Side-chain preferences of a minibinder against an Asp23/Gls24 family protein

A tyrosine in a loop is the only aromatic residue at the binding site of this target, an Asp23/Gls24 family envelope stress response protein from Bacillota. A 75-residue minibinder is modified here in successive rounds, each compared with the current lead. All structures and binding effects are model predictions, and experiments might show something different.

Target sequence: MVLKTSGDLGEVTISNNVISEIAGAVATKCYGVVGMASRNKKDGIVNLLKPDSMTKGISITVEEGGVIVEIHLIVEYGININTICKSIVNRVRYTIENTVGIKVNRINVRVEGVRVD

Starting binder: PGPEEIEELIEEALDILQKVYKKNNLTLTIDFNEDEEEYRKSIYKLLKKAEEEIPKDSEEARKAVKKVLEALESQ

In the starting model, the binder's first helix runs past target Tyr77, Asn80, Asn82 and Lys86. A short binder strand pairs with target Val109 and Val111, and the loop after it reaches target Arg93. Every swap is in the binder.

Round 1 combines Glu11Asp and Asp31Asn, and predicted affinity increases. In the first helix, Glu11 lies against target Asn80 and hydrogen-bonds to the Asn82 backbone, whereas the shorter Asp11 bonds directly to Asn80. On the strand, Asn31 gives up a salt bridge to target Arg110 but still rests against it. Binder Gln18 also gains contact with target Ile79 and Ile81. A closer fit of the helix may outweigh the lost charge pair, and both swaps are carried forward.

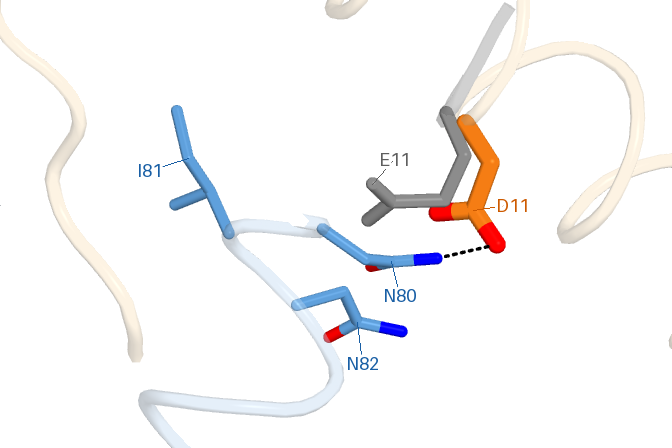
Glu11Asp beside target Asn80, Ile81 and Asn82, with the old side chain gray, the new one orange and target residues blue. These views use one predicted model apiece and draw its polar contacts as dashes; the text follows the consensus of the predictions, so the two can differ.

Round 2 introduces Asp11Asn, Leu28Gln, Phe32Leu and Tyr39Phe. Predicted affinity decreases sharply, and the binder has no reliable placement. In the lead, Phe32 extends from the strand to cover target Cys85, Lys86, Val89 and Val109, while Tyr39 in the second helix meets target Asn82. Leucine may fill that largely nonpolar patch poorly, but the new contacts are unknown.

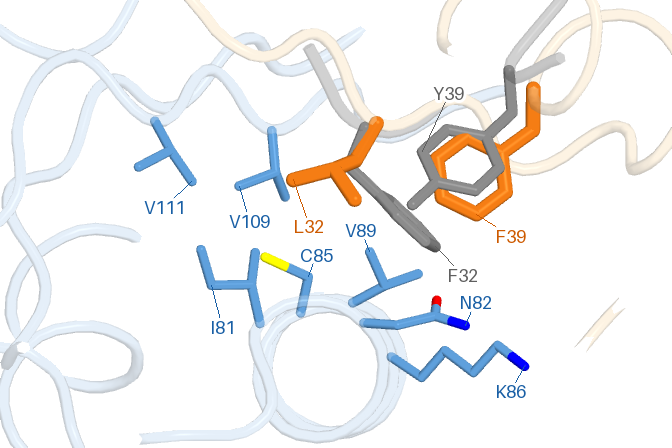
Phe32Leu and Tyr39Phe with target Asn82, Cys85, Lys86 and Val89.

With Asp11Glu, Gln18Trp, Leu28Ala and Phe32Ile in round 3, predicted affinity decreases steeply. Ile32 keeps the strand pairing but does not reach target Val89. Trp18 lies against target Gly113 and Val114, abandoning glutamine's hydrogen bonds to the Gly78 and Ile79 backbone. Glu11 loses the bond to target Asn80, and binder Glu7 loses its salt bridge to Lys86. Any of these losses could contribute.

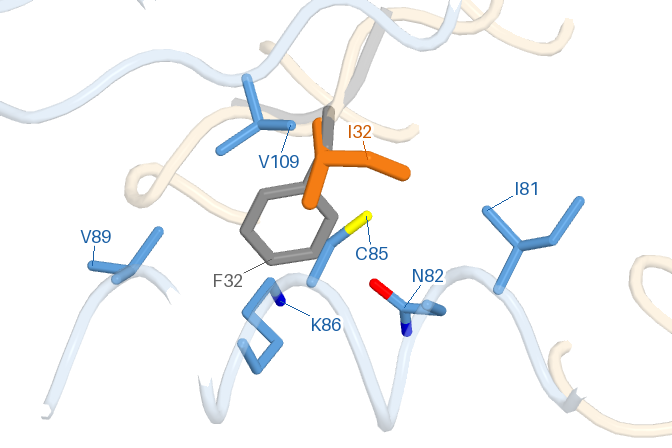
Phe32Ile among target Cys85, Lys86, Val89 and Val109.

Round 4 pairs Glu7Val with Glu34Gln, giving a large decrease in predicted affinity. Val7, in the first helix, can form neither the salt bridge to target Lys86 nor the hydrogen bond to Asn82. Gln34, in the loop after the strand, keeps glutamate's shape but offers target Arg93 only a neutral hydrogen bond. Lost charge pairing is the likely cost.

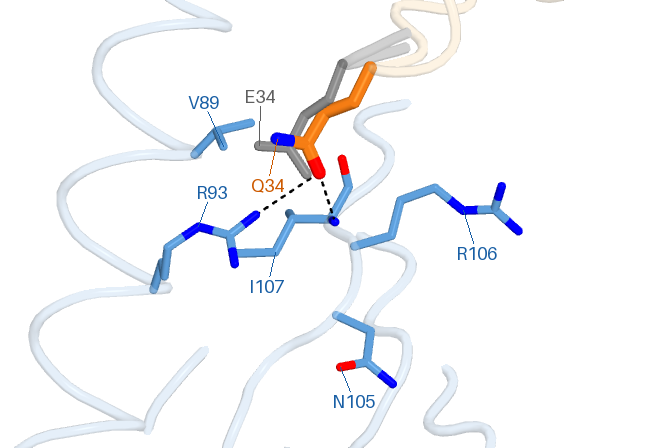
Glu34Gln near target Val89, Arg93 and Ile107.

Round 5 tests Lys22Gln, Ile30Ala, Asn31His and Tyr39Phe, and predicted affinity decreases markedly. Ala30 preserves the backbone bond to target Val111 but loses isoleucine's side-chain contact with Ile81 and Val111, probably leaving a nonpolar gap. Phe39 retreats from target Asn82. Gln22 still meets target Tyr77, and His31 adds a hydrogen bond to Arg110, evidently too little to compensate.

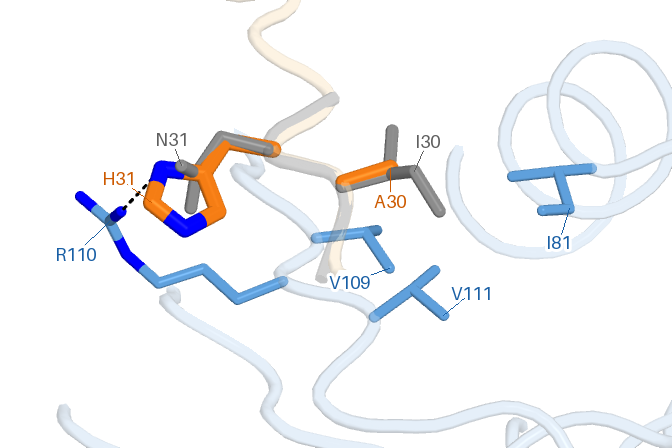
Ile30Ala and Asn31His with target Ile81, Arg110 and Val111.

Gln18Arg and Glu34Thr, in round 6, produce a strong decrease in predicted affinity. The long Arg18 bonds to the backbone of target Val75 and Glu76 instead of Gly78 and Ile79, and leaves Ile81. Thr34 still touches target Val89 but, short and neutral, loses both the Arg93 salt bridge and the bond to the Ile107 backbone.

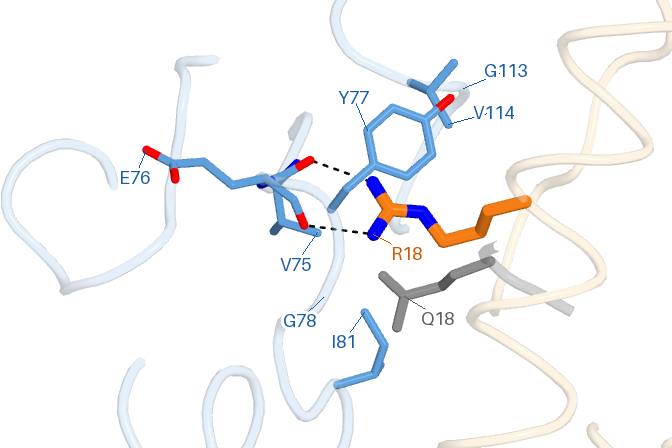
Gln18Arg beside target Val75, Glu76, Tyr77 and Gly78.

Round 7 brings Glu7Met, Gln18Ile, Thr29Trp and Glu34Asp. Predicted affinity decreases greatly, with no dependable model of the complex. Methionine cannot pair with target Lys86 as Glu7 does, and isoleucine lacks the hydrogen-bonding amide of Gln18. Tryptophan adds bulk where Thr29, just before the strand, meets target Arg39, Arg110 and Glu112. The individual effects cannot be separated.

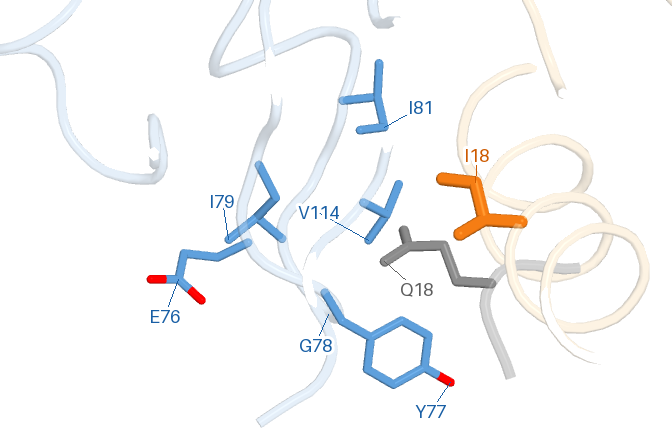
Gln18Ile near target Tyr77, Gly78, Ile79 and Ile81.

For Thr29His and Phe32Met in round 8, predicted affinity decreases heavily and the binding position is again uncertain. A flexible methionine may be a poor substitute for the flat ring against target Cys85 and Val89, in keeping with the leucine and isoleucine designs. His29 could also disturb threonine's bonds to target Arg39 and the Glu112 backbone.

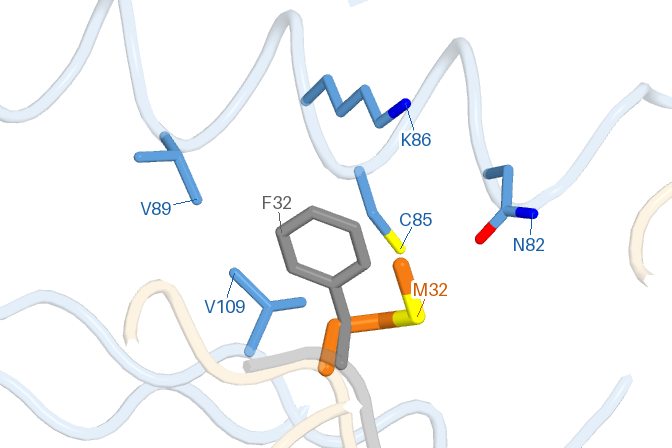
Phe32Met with target Cys85, Lys86, Val89 and Val109.

Round 9 combines Lys19Phe and Ile30Val, and predicted affinity increases. Position 19, in the first helix, only grazes target Tyr77 with either side chain. Val30 keeps the contact with target Ile81 and the backbone bond to Val111, although its side chain draws away from Val111. A slightly smaller branched residue may seat the strand better, but the contacts show no clear cause. This design becomes the current lead.

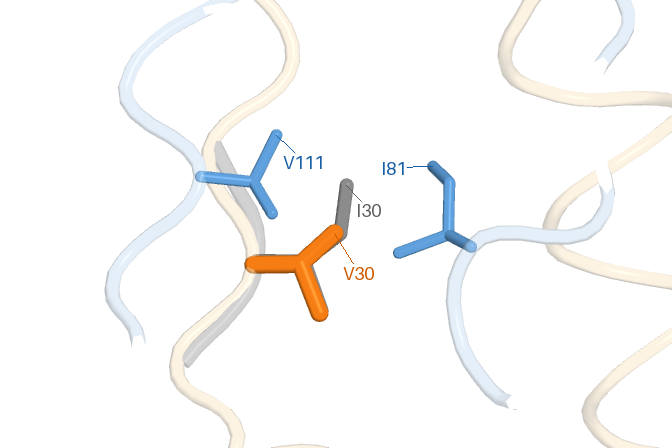
Ile30Val next to target Ile81 and Val111.

Round 10 applies Glu8Ala and Phe19Lys, leaving predicted affinity essentially unchanged. Position 8 makes no lasting target contact before or after, and Lys19 skims target Tyr77 as the ring does. Since reverting position 19 appears to cost nothing, Val30 is the likelier source of the preceding gain. The lead keeps Glu8 and Phe19.

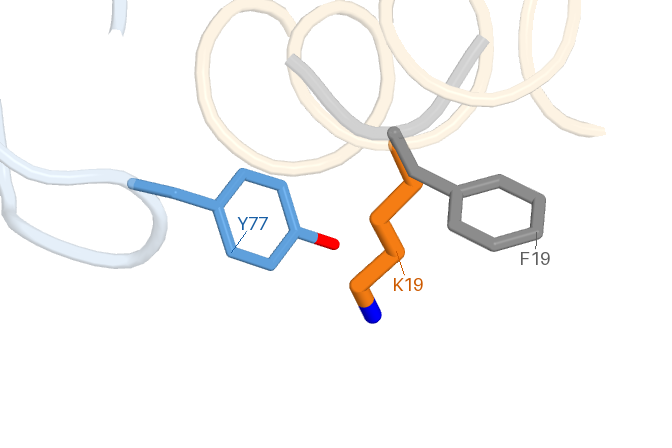
Phe19Lys beside target Tyr77.

In round 11, Phe19Trp, Lys22Trp, Leu28Gln and Thr29Gln decrease predicted affinity substantially. Trp19 gains contact with target Tyr77, but Trp22 loses it and keeps only Val116. Gln29 shifts from target Arg110 toward Glu112, while position 28 stays marginal. Binder Gln18 also leaves target Ile81, and Asn31 loses a hydrogen bond it makes to Arg110 in the lead, suggesting that the bulkier residues unsettle their neighbors.

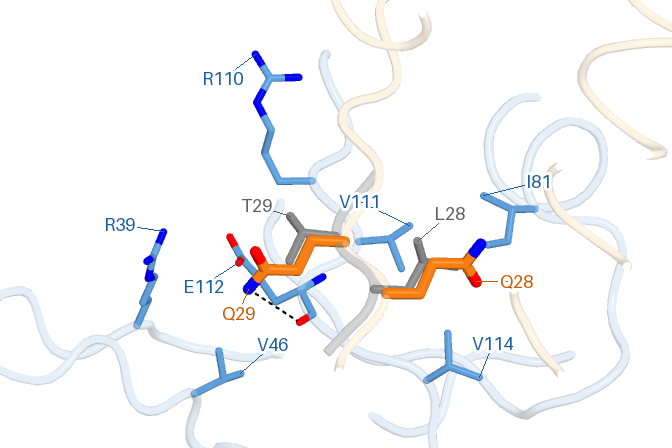
Thr29Gln and Leu28Gln with target Arg110, Val111, Glu112 and Val114.

Round 12 makes the swaps Asp11Asn and Leu28Met. Predicted affinity decreases, though less severely than in the preceding round. Met28, in the loop before the strand, brushes the same target residues as leucine. Asn11 loses the hydrogen bond to target Asn80, which is the more plausible cause, as a carboxylate is a stronger acceptor than an amide.

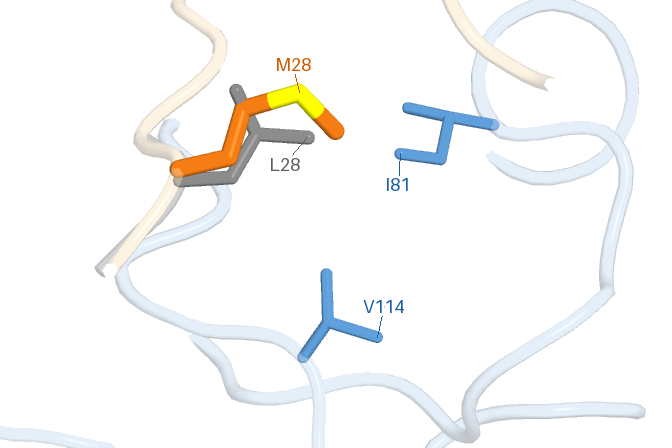
Leu28Met near target Ile81 and Val114.

Phe32Arg and Glu34Gln follow in round 13, with a steep decrease in predicted affinity and no trustworthy docking. Arginine would put a positive charge into the patch that phenylalanine covers, close to target Lys86, while glutamine removes the negative partner of target Arg93. Both changes appear ill suited to this helix.

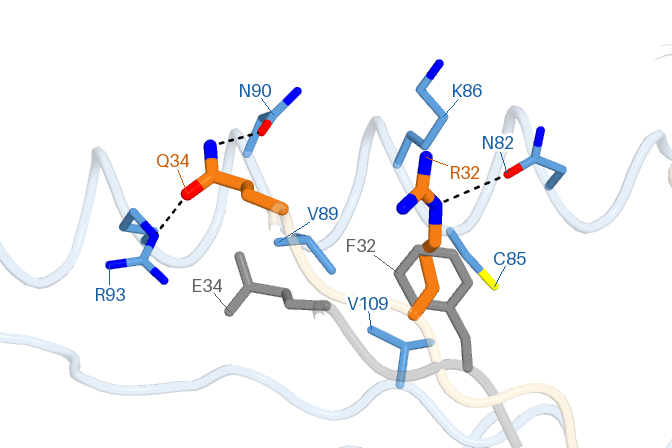
Phe32Arg and Glu34Gln with target Cys85, Lys86, Val89 and Arg93.

Round 14 comprises Glu7Asp, Phe19Tyr, Glu34Gln and Tyr39Pro, and predicted affinity decreases sharply. Asp7 retains the salt bridge to target Lys86, and Tyr19 remains peripheral. Gln34 adds backbone-mediated bonds to target Ile107 and Asn108 but again forfeits the Arg93 salt bridge. Pro39 loses a faint contact with target Asn82 and may distort the second helix. New contacts from binder Ile10 and Leu14 do not make up the difference.

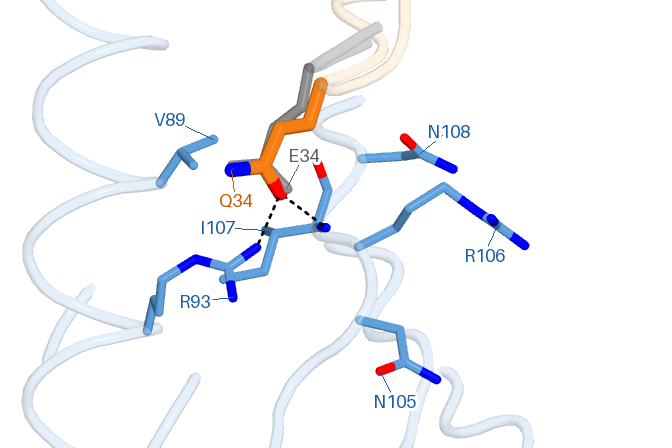
Glu34Gln beside target Arg93, Ile107 and Asn108.

Round 15 pairs Leu28Ile with Glu34Trp, and the decrease in predicted affinity is large. Ile28 settles against target Val114, while binder Thr29 leaves Arg110. Trp34 touches target Val89 but loses Arg93 and Ile107, suggesting that nonpolar bulk cannot replace the acid's polar bonds.

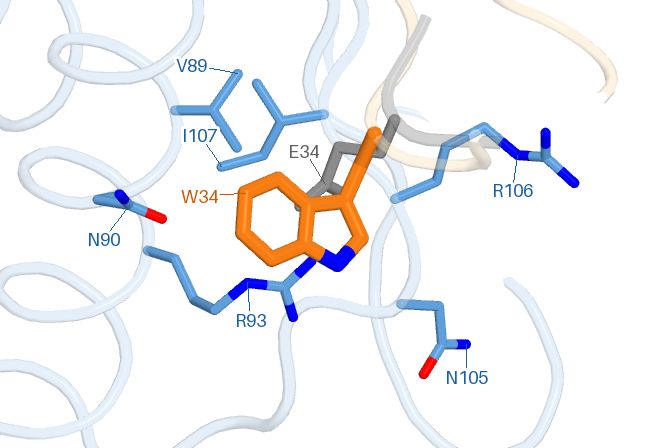
Glu34Trp near target Val89, Arg93 and Ile107.

Round 16 introduces Phe19Arg, Thr29Arg, Asn33Ser and Glu34Asp, and predicted affinity increases. Asp34 keeps the salt bridge to target Arg93, adds backbone pairing with Ile107 and touches Arg106, so the shorter acid may draw the loop closer. Arg29 forms a salt bridge with target Glu112 and bonds to the Gly44 backbone, despite the like charge of nearby target Arg39. Ser33 preserves the hydrogen bond to target Asn108, and Arg19 stays marginal. Binder Asp35 now meets target Arg106, although Asn31 loses its bond to Arg110. All four swaps are carried forward, and their credit is shared. Asp34 also appears in round 7, where its companions probably account for the loss.

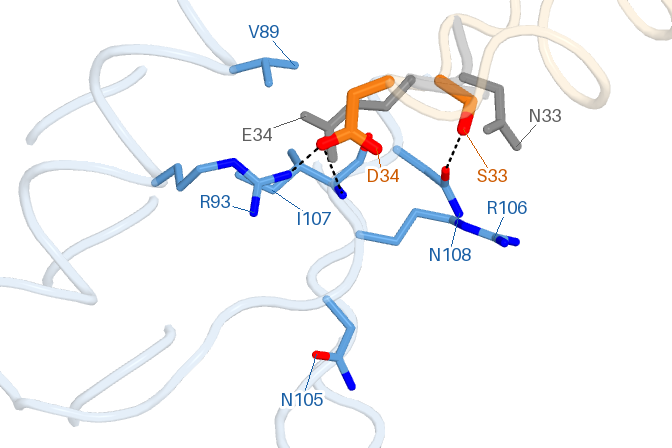
Glu34Asp and Asn33Ser with target Arg93, Arg106, Ile107 and Asn108.

With Glu7His, Arg19Leu, Lys22Ile and Asp34Arg in round 17, predicted affinity decreases strongly. His7 loses target Asn82 and Lys86. Arg34, presumably repelled by target Arg93, trades all of aspartate's contacts for a hydrogen bond to Asn90, and binder Ser33 and Asp35 lose their partners too. Leu19 gains target Tyr77, while Ile22 moves from Tyr77 and Val116 to Val114.

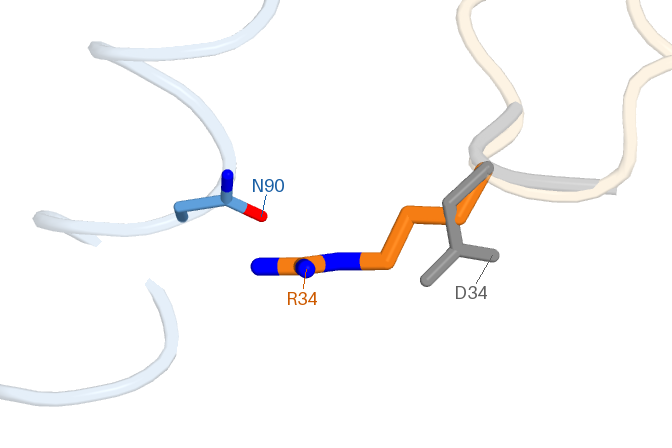
Asp34Arg and target Asn90, with the old binder laid onto the new pose.

Round 18 tests Leu28His and Val30Tyr, which decrease predicted affinity considerably. His28 remains at the margin. Tyr30 keeps valine's contacts, extends to target Cys85 and hydrogen-bonds to Asn82, while binder Asp35 loses a salt bridge to Arg106. The ring may be too large for this space, but the contacts do not fully explain the result.

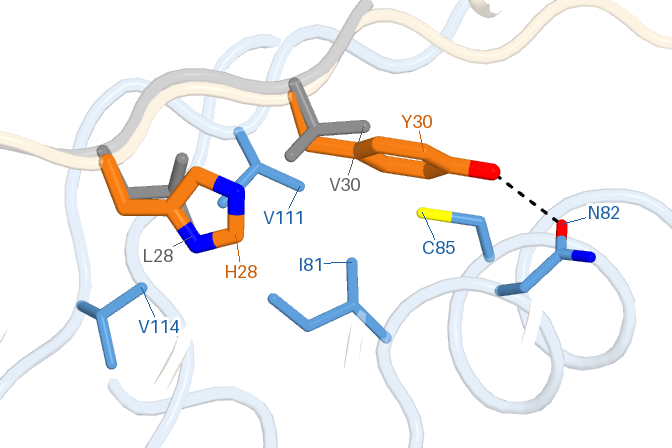
Val30Tyr and Leu28His with target Ile81, Asn82, Cys85 and Val111.

Round 19 combines Gln18Arg and Asp34Gln, and predicted affinity decreases by a wide margin. Arg18 keeps the bond to the target Ile79 backbone but loses the Gly78 bond and the Ile81 contact. Gln34 reduces the Arg93 salt bridge to a hydrogen bond, and binder Asp35 parts from target Arg106. Both ends of the interface appear to loosen.

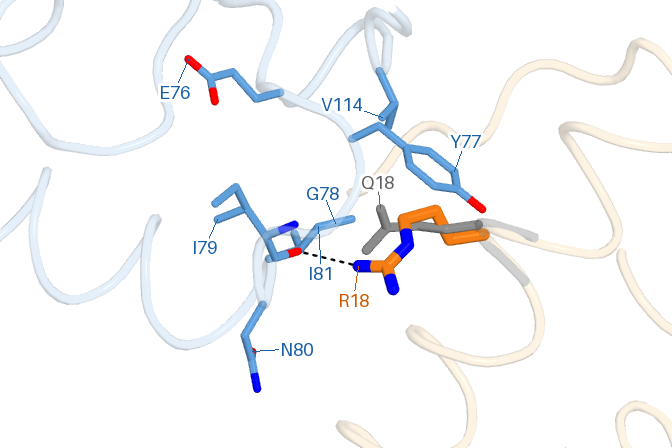
Gln18Arg among target Tyr77, Gly78, Ile79 and Ile81.

The best design overall is that of round 16, with a confidently modelled interface and a large increase in predicted affinity over the start. It carries Glu11Asp, Lys19Arg, Thr29Arg, Ile30Val, Asp31Asn, Asn33Ser and Glu34Asp.

Final binder: PGPEEIEELIDEALDILQRVYKKNNLTLRVNFSDDEEEYRKSIYKLLKKAEEEIPKDSEEARKAVKKVLEALESQ

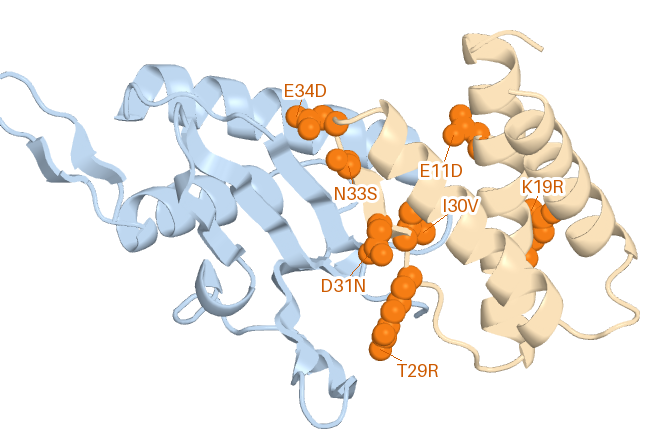
The final complex, with the target pale blue, the binder pale orange and side chains that differ from the start as orange spheres.

Because every round changes several residues, preferences at single positions remain inferences. The predictions favor a binder strand paired with target Val109 and Val111, with Phe32 covering Cys85, Lys86 and Val89, and a medium-sized branched residue, preferably valine, at position 30 against target Ile81. They favor acids at binder position 7 for target Lys86 and at position 34 for Arg93, supported by Asp35 beside Arg106. Along the first helix, Asp11 suits target Asn80 and Asn82, Gln18 suits the Gly78 and Ile79 backbone, and Lys22 lies against Tyr77 and Val116. Arg29 facing target Glu112 and a small polar residue at position 33 facing Asn108 fit the best model, while binder positions 8 and 19 appear tolerant. The predictions argue against neutralizing or reversing the acids at positions 7, 11 and 34, replacing Phe32 or Gln18, and putting either alanine or a large ring at position 30.